# Antibody mutations at the interface with MROS_0416

The target is the bacterial UPF0237 protein MROS_0416.

Target sequence: MKITEDIIRKITLETIEELGLGATKDEIKNAVRSKIETMNVDNIDLKNKSLDSGRVILTSFGLNKPGIVAAVTKALAENGCDILDLSQKIMGDFFTMIMIIDITASPKDLSEVQSEMQKVAEDLKIKIYLQHEDVFRFMHRI

Starting Fv, numbered sequentially along each chain: VH: EVQLQESGPGLVKPGGSLSLSCAASGFTISEYDMSWVRQTPERGLEWVAYISLNGGRTYAPSTVKGRFTVSRDNAKNTLYLQMNSLTSEDTAVYYCAADLLPRMHYLEYWGQGTLVTVSS VL: DIQMTQSPASLSASVGDRVTITCRASENVNDDLAWYQQKPGKSPKLLVYNAGTLKEGVPSRFSGSGSGTDFSLTISSLQPEDFATYYCQHNYGNPWTFGSGTKLEIK

Co-folded model of the target and the binder:
Amino acid sequence: MKITEDIIRKITLETIEELGLGATKDEIKNAVRSKIETMNVDNIDLKNKSLDSGRVILTSFGLNKPGIVAAVTKALAENGCDILDLSQKIMGDFFTMIMIIDITASPKDLSEVQSEMQKVAEDLKIKIYLQHEDVFRFMHRI
Amino acid sequence: EVQLQESGPGLVKPGGSLSLSCAASGFTISEYDMSWVRQTPERGLEWVAYISLNGGRTYAPSTVKGRFTVSRDNAKNTLYLQMNSLTSEDTAVYYCAADLLPRMHYLEYWGQGTLVTVSS
Amino acid sequence: DIQMTQSPASLSASVGDRVTITCRASENVNDDLAWYQQKPGKSPKLLVYNAGTLKEGVPSRFSGSGSGTDFSLTISSLQPEDFATYYCQHNYGNPWTFGSGTKLEIK
Repeated sequence: MKITEDIIRKITLETIEELGLGATKDEIKNAVRSKIETMNVDNIDLKNKSLDSGRVILTSFGLNKPGIVAAVTKALAENGCDILDLSQKIMGDFFTMIMIIDITASPKDLSEVQSEMQKVAEDLKIKIYLQHEDVFRFMHRI
Repeated sequence: EVQLQESGPGLVKPGGSLSLSCAASGFTISEYDMSWVRQTPERGLEWVAYISLNGGRTYAPSTVKGRFTVSRDNAKNTLYLQMNSLTSEDTAVYYCAADLLPRMHYLEYWGQGTLVTVSS
Repeated sequence: DIQMTQSPASLSASVGDRVTITCRASENVNDDLAWYQQKPGKSPKLLVYNAGTLKEGVPSRFSGSGSGTDFSLTISSLQPEDFATYYCQHNYGNPWTFGSGTKLEIK
């Protein structure tokens, strides 16, 4: 699917509604960019790219509050995921977080892990996105 | 065809008031954040009002805060600017405009502009 | 307030030339920057947003670049319709301000 300005506008409206009246411009902008990046991955030709590694990039952001990291890491462990690296930055009232996780030992595939992590994101009122490491590196080449 | 059309030009004495309207056609303003921007040769372009798509957020710079009030009537597809306590510094061409993306403050659609003159 | 300083204020160039117009913010504005084109008697037209994203329908000869405080708009091969005044604008924080403009004239 080609990403048009009309599609970006619809995604922006949806994101504002999801994040609510207290969301900042930066929160909205970052969430929209993440959604668009996921759509671009769906349109990328992956047949010549290896996706054999069990490494997944988790990105997360939202309003910072105590216990977010603990809740996210607990949910990953309950889904059989191993956390290889974690980086978090707190910017005012907000956090951004990137993890490298390994799902090789998980009884769940990436899609199932992503569904479970979406439930956690809804409960915590934050955003969580998972992308296979090879896809993530491709999408964020600069 | 997308169009924004400001009310006709206005002449007002200092201390007076003027109400501008902007009628939209070809699109529904209820899905757009809307703004007023003014322009003079001496000062260039200046943002003077912003209102979110549902009216819940507004903004005005200190140069006009308390004197200018932006409002919208989504059912009539119309944006308004109430200007009070006008001075000669408020003489400008006034544009209404619609944001490309809500909350991102990039102005995609612009009216043709209307001249407001504040003069004795 | 964040002030936007444009350079040059005026530029003479010929059809087919490559031109670059610059915009400097007095403070970091990340990539929260737009470029507009305005012809005499007309309202501004959005060309570039998010510093480097070309608006749909704008010819590919236009490009924006930069982040932080230093930004540029480049026209790779001037066409007759490109002679206009160009403005930058940030939306990083209140107030949202425009640059003073760069007038591009035919040589």

The structures and binding effects described here, however reasonable they look, are computed rather than measured.

## VH CDR2 and the VL loops

The first mutant is VH Leu53→Arg, at a CDR2 position where the leucine only grazes target Leu13. Predicted binding is essentially unchanged, so the starting design remains the template. The arginine lies more fully against Leu13, but this extra contact appears to be worth little.

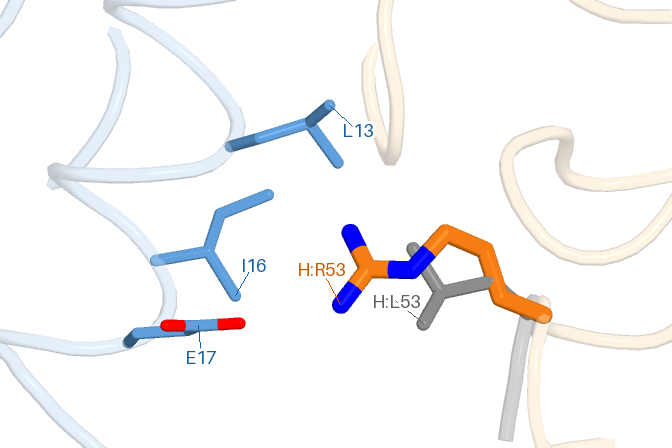
VH Leu53→Arg, with the old side chain in gray, the new one in orange, and target Leu13, Ile16 and Glu17 in blue. In every panel, a dashed line is a polar contact in that particular model; the text follows the consensus of the predictions, so the two can differ.

VL Asp31→Glu lengthens a CDR1 side chain that forms salt bridges with target Lys29 and Arg33. The mutation is predicted to leave binding about where it was and is not kept. Glutamate makes no lasting contact, and VL Asn50 loses its hydrogen bond to Lys29. Meanwhile, VL Tyr49 gains a hydrogen bond to target Glu5, and VL Asp32 no longer sits near the like charge of target Asp26. These gains may offset the losses.

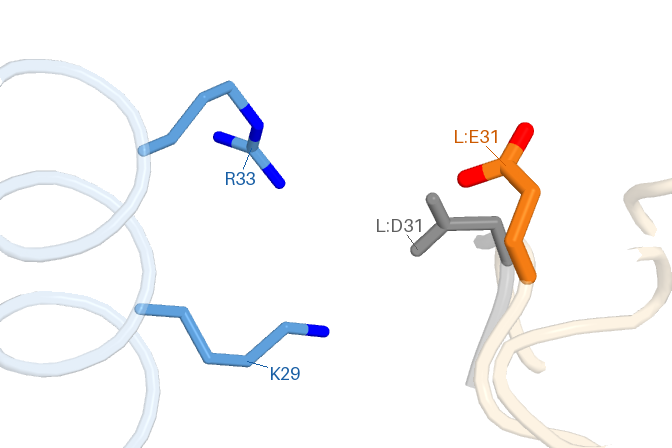
VL Asp31→Glu beside target Lys29 and Arg33.

In CDR3, VL Asn94→Asp puts a negative charge on a residue with no consistent contact with the target. It is predicted to strengthen binding, and this mutant becomes the template. The aspartate makes no stable contact either, so the contacts do not explain the gain. Longer-range attraction to the target's lysines is one possibility.

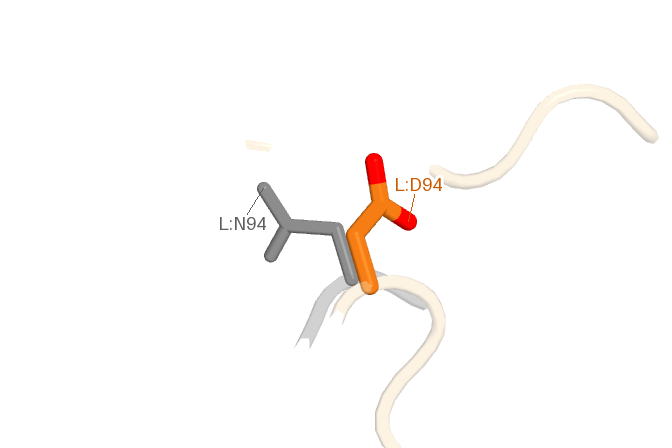
VL Asn94→Asp, with no target residue near enough to be drawn.

## The VH loops along the target's helices

VH Glu31→His changes a CDR1 residue that hydrogen-bonds to target Arg9 through its backbone. No appreciable change in binding is predicted, and the template keeps glutamate. Histidine makes the same bond, which probably explains the tolerance, since a main-chain interaction asks little of the side chain.

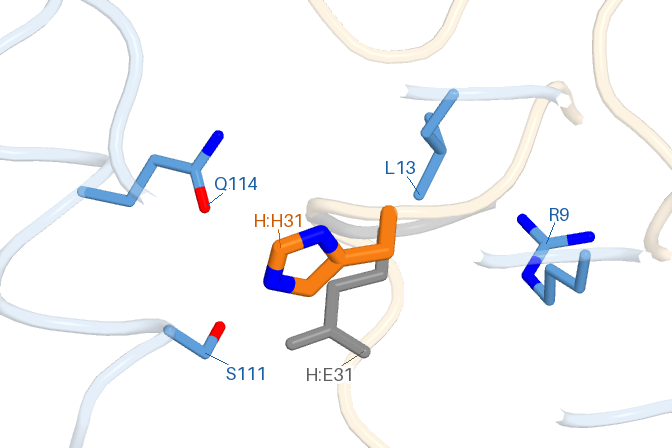
VH Glu31→His with target Arg9, Leu13, Ser111 and Gln114.

The next mutant is VH Leu100→Asn + VH Arg103→Leu, both in CDR3. In the template, the leucine's backbone bonds to target Arg9, while the arginine rests on target Ile16 and Ile28 and hydrogen-bonds to the backbone of target Ala23. Together the mutations are predicted to weaken binding greatly, and both are dropped. The complex cannot be modelled reliably, so there are no new contacts to read. Leucine lacks arginine's hydrogen-bonding group, and asparagine may unsettle the loop, but their effects cannot be separated.

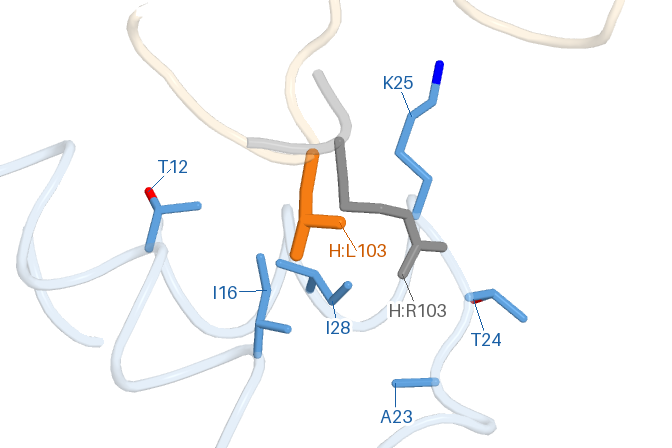
VH Arg103→Leu, overlaid on the template's pose, among target Thr12, Ile16, Ala23, Thr24, Lys25 and Ile28.

VH Arg57→Phe + VH Arg103→His replaces two arginines that bond to the target's backbone, the first at Leu21 and the second at Ala23. This pair is predicted to weaken binding, so the template stands. The phenylalanine finds no stable partner, and the histidine keeps the contact with target Ile16 and Ile28 but not the bond to Ala23. The missing hydrogen bonds are a likely cause, though either mutation could carry most of the cost.

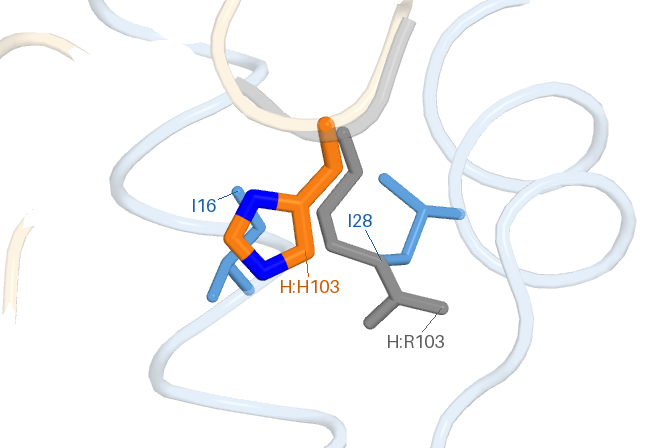
VH Arg103→His next to target Ile16 and Ile28.

VH Leu101→Phe enlarges a CDR3 side chain that sits against target Ile8 and Arg9. The mutation is predicted to strengthen binding and joins VL Asp94 in the template. Phenylalanine keeps both contacts and also reaches target Glu5. That glutamate now touches VH Leu100 as well, and VL Tyr49 both packs against it and hydrogen-bonds to it. Target Glu5, Ile8 and Arg9 share one face of a helix, and the broader ring probably covers that face better while helping its neighbours settle.

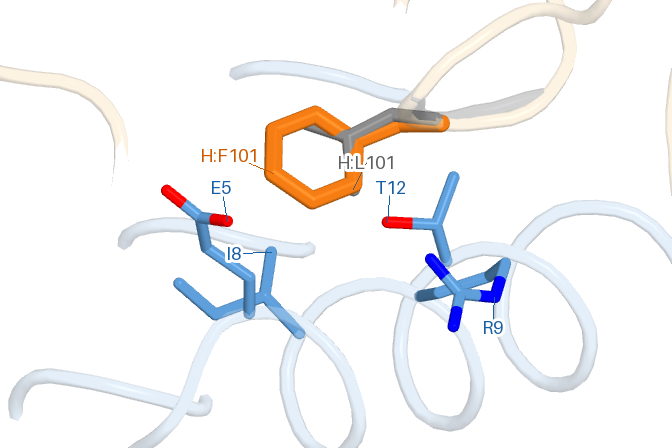
VH Leu101→Phe with target Glu5, Ile8, Arg9 and Thr12.

VH Arg103→Glu reverses the charge of a residue that, in this template, bonds to the target Ala23 backbone and leans on target Ile28. The reversal is predicted to weaken binding, and arginine stays. Glutamate lies against target Ile16 and Ile28, but the Ala23 bond is gone, as is the contact between VH Leu100 and target Glu5. As with histidine, packing survives without the hydrogen bond. This suggests that the site suits a long side chain ending in a donor, although the charge itself may also matter.

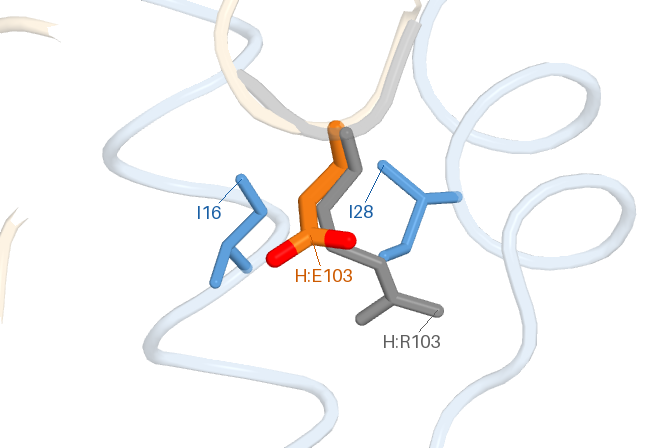
VH Arg103→Glu beside target Ile16 and Ile28.

## Around target Lys25 and Lys29

VH Tyr106→Phe removes the hydroxyl from a CDR3 residue that only brushes target Lys29. It is predicted to weaken binding sharply and is not carried forward. Phenylalanine has no persistent contact with the target, and VL Asp31 loses its salt bridge to target Arg33. That hardly explains so large an effect, since VL Asp31→Glu lost the same bridge without a net penalty. The hydroxyl may instead help organize the antibody's own loops.

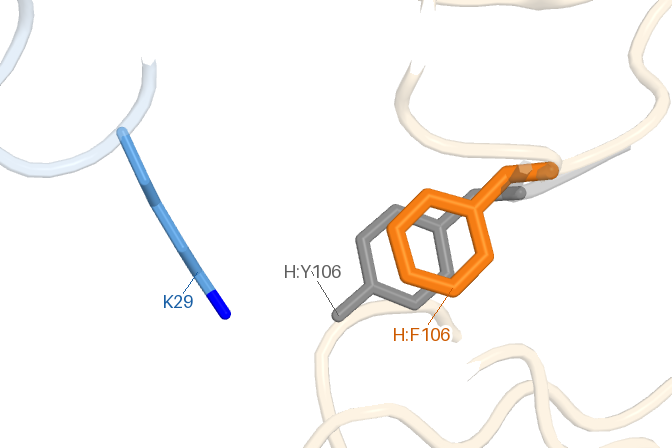
VH Tyr106→Phe near target Lys29.

VL Asp32→Ile replaces a CDR1 carboxylate that pairs with target Lys25 and Lys29 while lying close to the like charge of target Asp26. The change is predicted to weaken binding severely, and the template keeps aspartate. No dependable placement of this mutant emerges. Presumably a branched hydrocarbon leaves the lysines without an important countercharge, which costs far more than relief from Asp26 can repay.

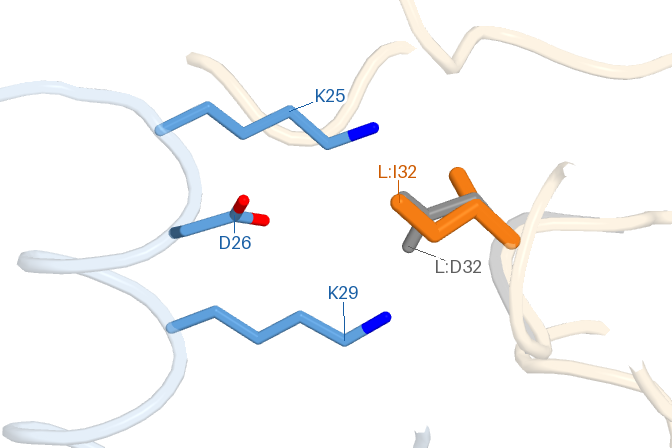
VL Asp32→Ile, overlaid on the template's pose, with target Lys25, Asp26 and Lys29.

In the same loop, VL Asn30→Ser shortens a residue in glancing contact with target Gly92. Binding is predicted to stay much the same, and the template is unchanged. Serine just reaches target Lys29 instead. Neither small polar residue seems engaged enough to matter.

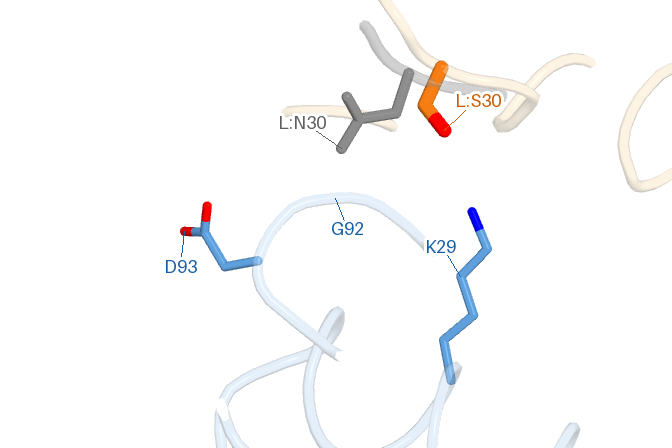
VL Asn30→Ser with target Lys29, Gly92 and Asp93.

VL Tyr92→Glu puts an acid in CDR3, where the tyrosine lightly touches target Lys25. The predicted effect on binding is neutral, so the mutation is left behind. Glutamate forms no salt bridge with the lysine and ends up near target Asp26. Any attraction to the one may be cancelled by repulsion from the other.

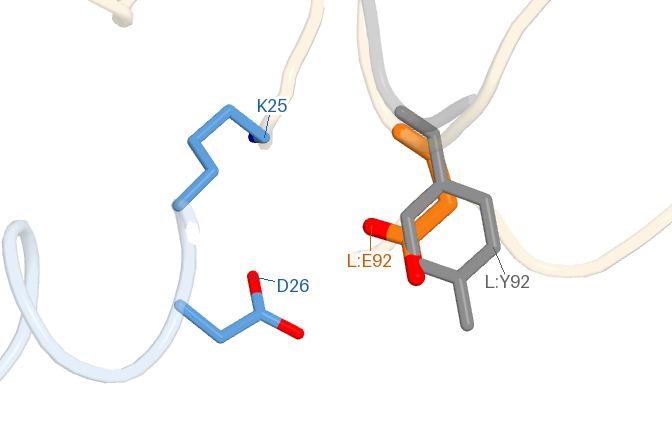
VL Tyr92→Glu beside target Lys25 and Asp26.

## VL CDR2 and its surroundings

VL Glu56→Lys reverses a charge lying close to another acid, target Glu5. The original glutamate packs against Glu5, bonds to it through its own backbone, and also hydrogen-bonds to the Glu5 backbone. Despite removing a like-charge pair, the mutation is predicted to weaken binding and is discarded. Lysine retains only the bond made by its own backbone and forms no salt bridge. The glutamate's fit apparently outweighs the repulsion, perhaps because exposed backbone amides at the start of a helix are good partners for a carboxylate.

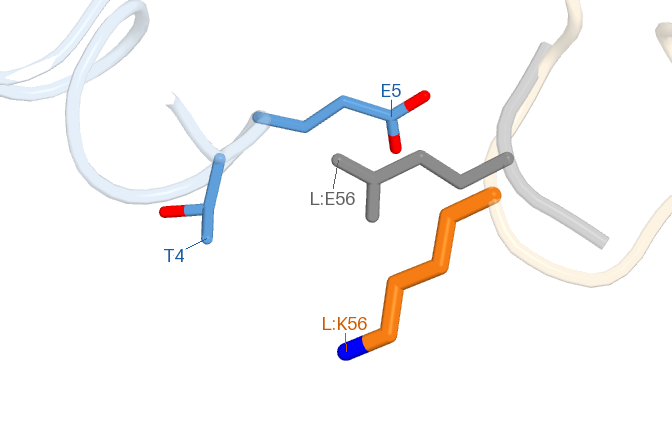
VL Glu56→Lys with target Thr4 and Glu5.

VL Glu56→Asn places a shorter, neutral side chain amid the same contacts with target Glu5. This too is predicted to weaken binding, and glutamate remains. Once again only the bond from the antibody's backbone survives. Since neutral and positive replacements lose the same interactions, the likelier cause is the missing packing and hydrogen bond, rather than anything particular to lysine.

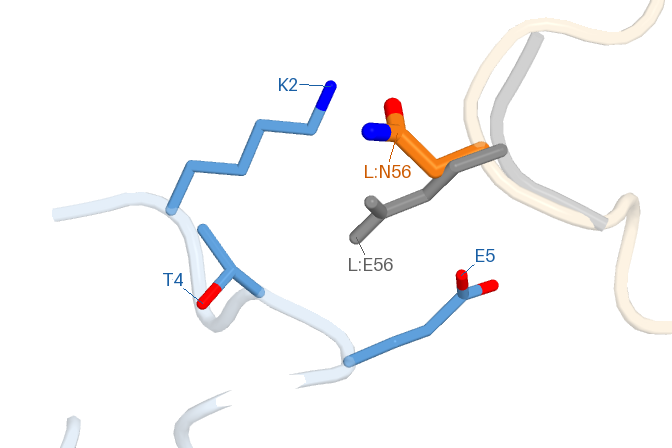
VL Glu56→Asn with target Lys2, Thr4 and Glu5.

VL Asn50→Tyr + VL Tyr92→Leu changes a CDR2 residue that hydrogen-bonds to target Lys29 and the CDR3 residue that skims target Lys25. The combination is predicted to strengthen binding, and both mutations enter the template. VL Tyr50 packs against Lys29 in place of the hydrogen bond, VL Leu92 still only skims Lys25, and the backbone of VH Asp99 gains a bond to target Arg9. An aromatic ring along the lysine's aliphatic stem is a plausible source of the gain, but neither mutation is tested alone.

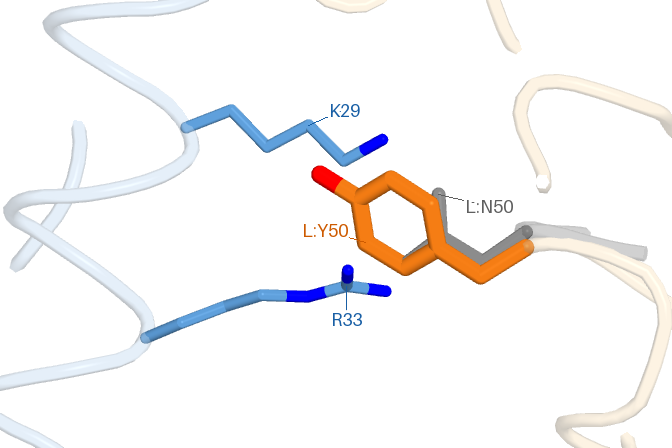
VL Asn50→Tyr beside target Lys29 and Arg33.

## The whole interface

The best design carries VH Leu101→Phe + VL Asn50→Tyr + VL Tyr92→Leu + VL Asn94→Asp. Together these are predicted to strengthen binding greatly over the starting Fv, with moderate confidence in the modelled interface.

Final sequence: VH: EVQLQESGPGLVKPGGSLSLSCAASGFTISEYDMSWVRQTPERGLEWVAYISLNGGRTYAPSTVKGRFTVSRDNAKNTLYLQMNSLTSEDTAVYYCAADLFPRMHYLEYWGQGTLVTVSS VL: DIQMTQSPASLSASVGDRVTITCRASENVNDDLAWYQQKPGKSPKLLVYYAGTLKEGVPSRFSGSGSGTDFSLTISSLQPEDFATYYCQHNLGDPWTFGSGTKLEIK

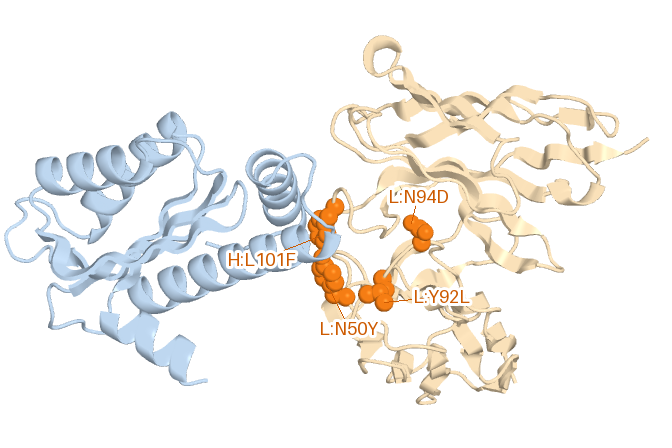
The final complex, with the target in pale blue, the antibody in pale orange, and side chains that differ from the start as orange spheres.

The predictions favor a VH CDR3 that lays nonpolar side chains across the target's helices. An aromatic ring at VH 101 covers target Glu5, Ile8 and Arg9. VH Pro102 and VH Met104, neither of them varied, continue the packing toward target Ile16 and Ile28, while backbone groups of the loop hold Arg9. Arginine is preferred at VH 103, where it combines packing with a bond to target Ala23.

In VL, the predictions favor aspartate at 32 against target Lys25 and Lys29, and glutamate at 56 against target Glu5, alongside VL Tyr49 and VL Lys55. They also favor VL Tyr50 and VL Leu92 as a pair, and both VL Asp94 and VH Tyr106 for reasons the contacts leave open. The substitutions tried at VH 31, VH 53, VL 30 and VL 31 make little difference.

The changes to avoid, on these predictions, are giving up hydrogen bonds to the target's backbone, removing the VH Tyr106 hydroxyl, and replacing a well-connected acid merely because another acid lies nearby.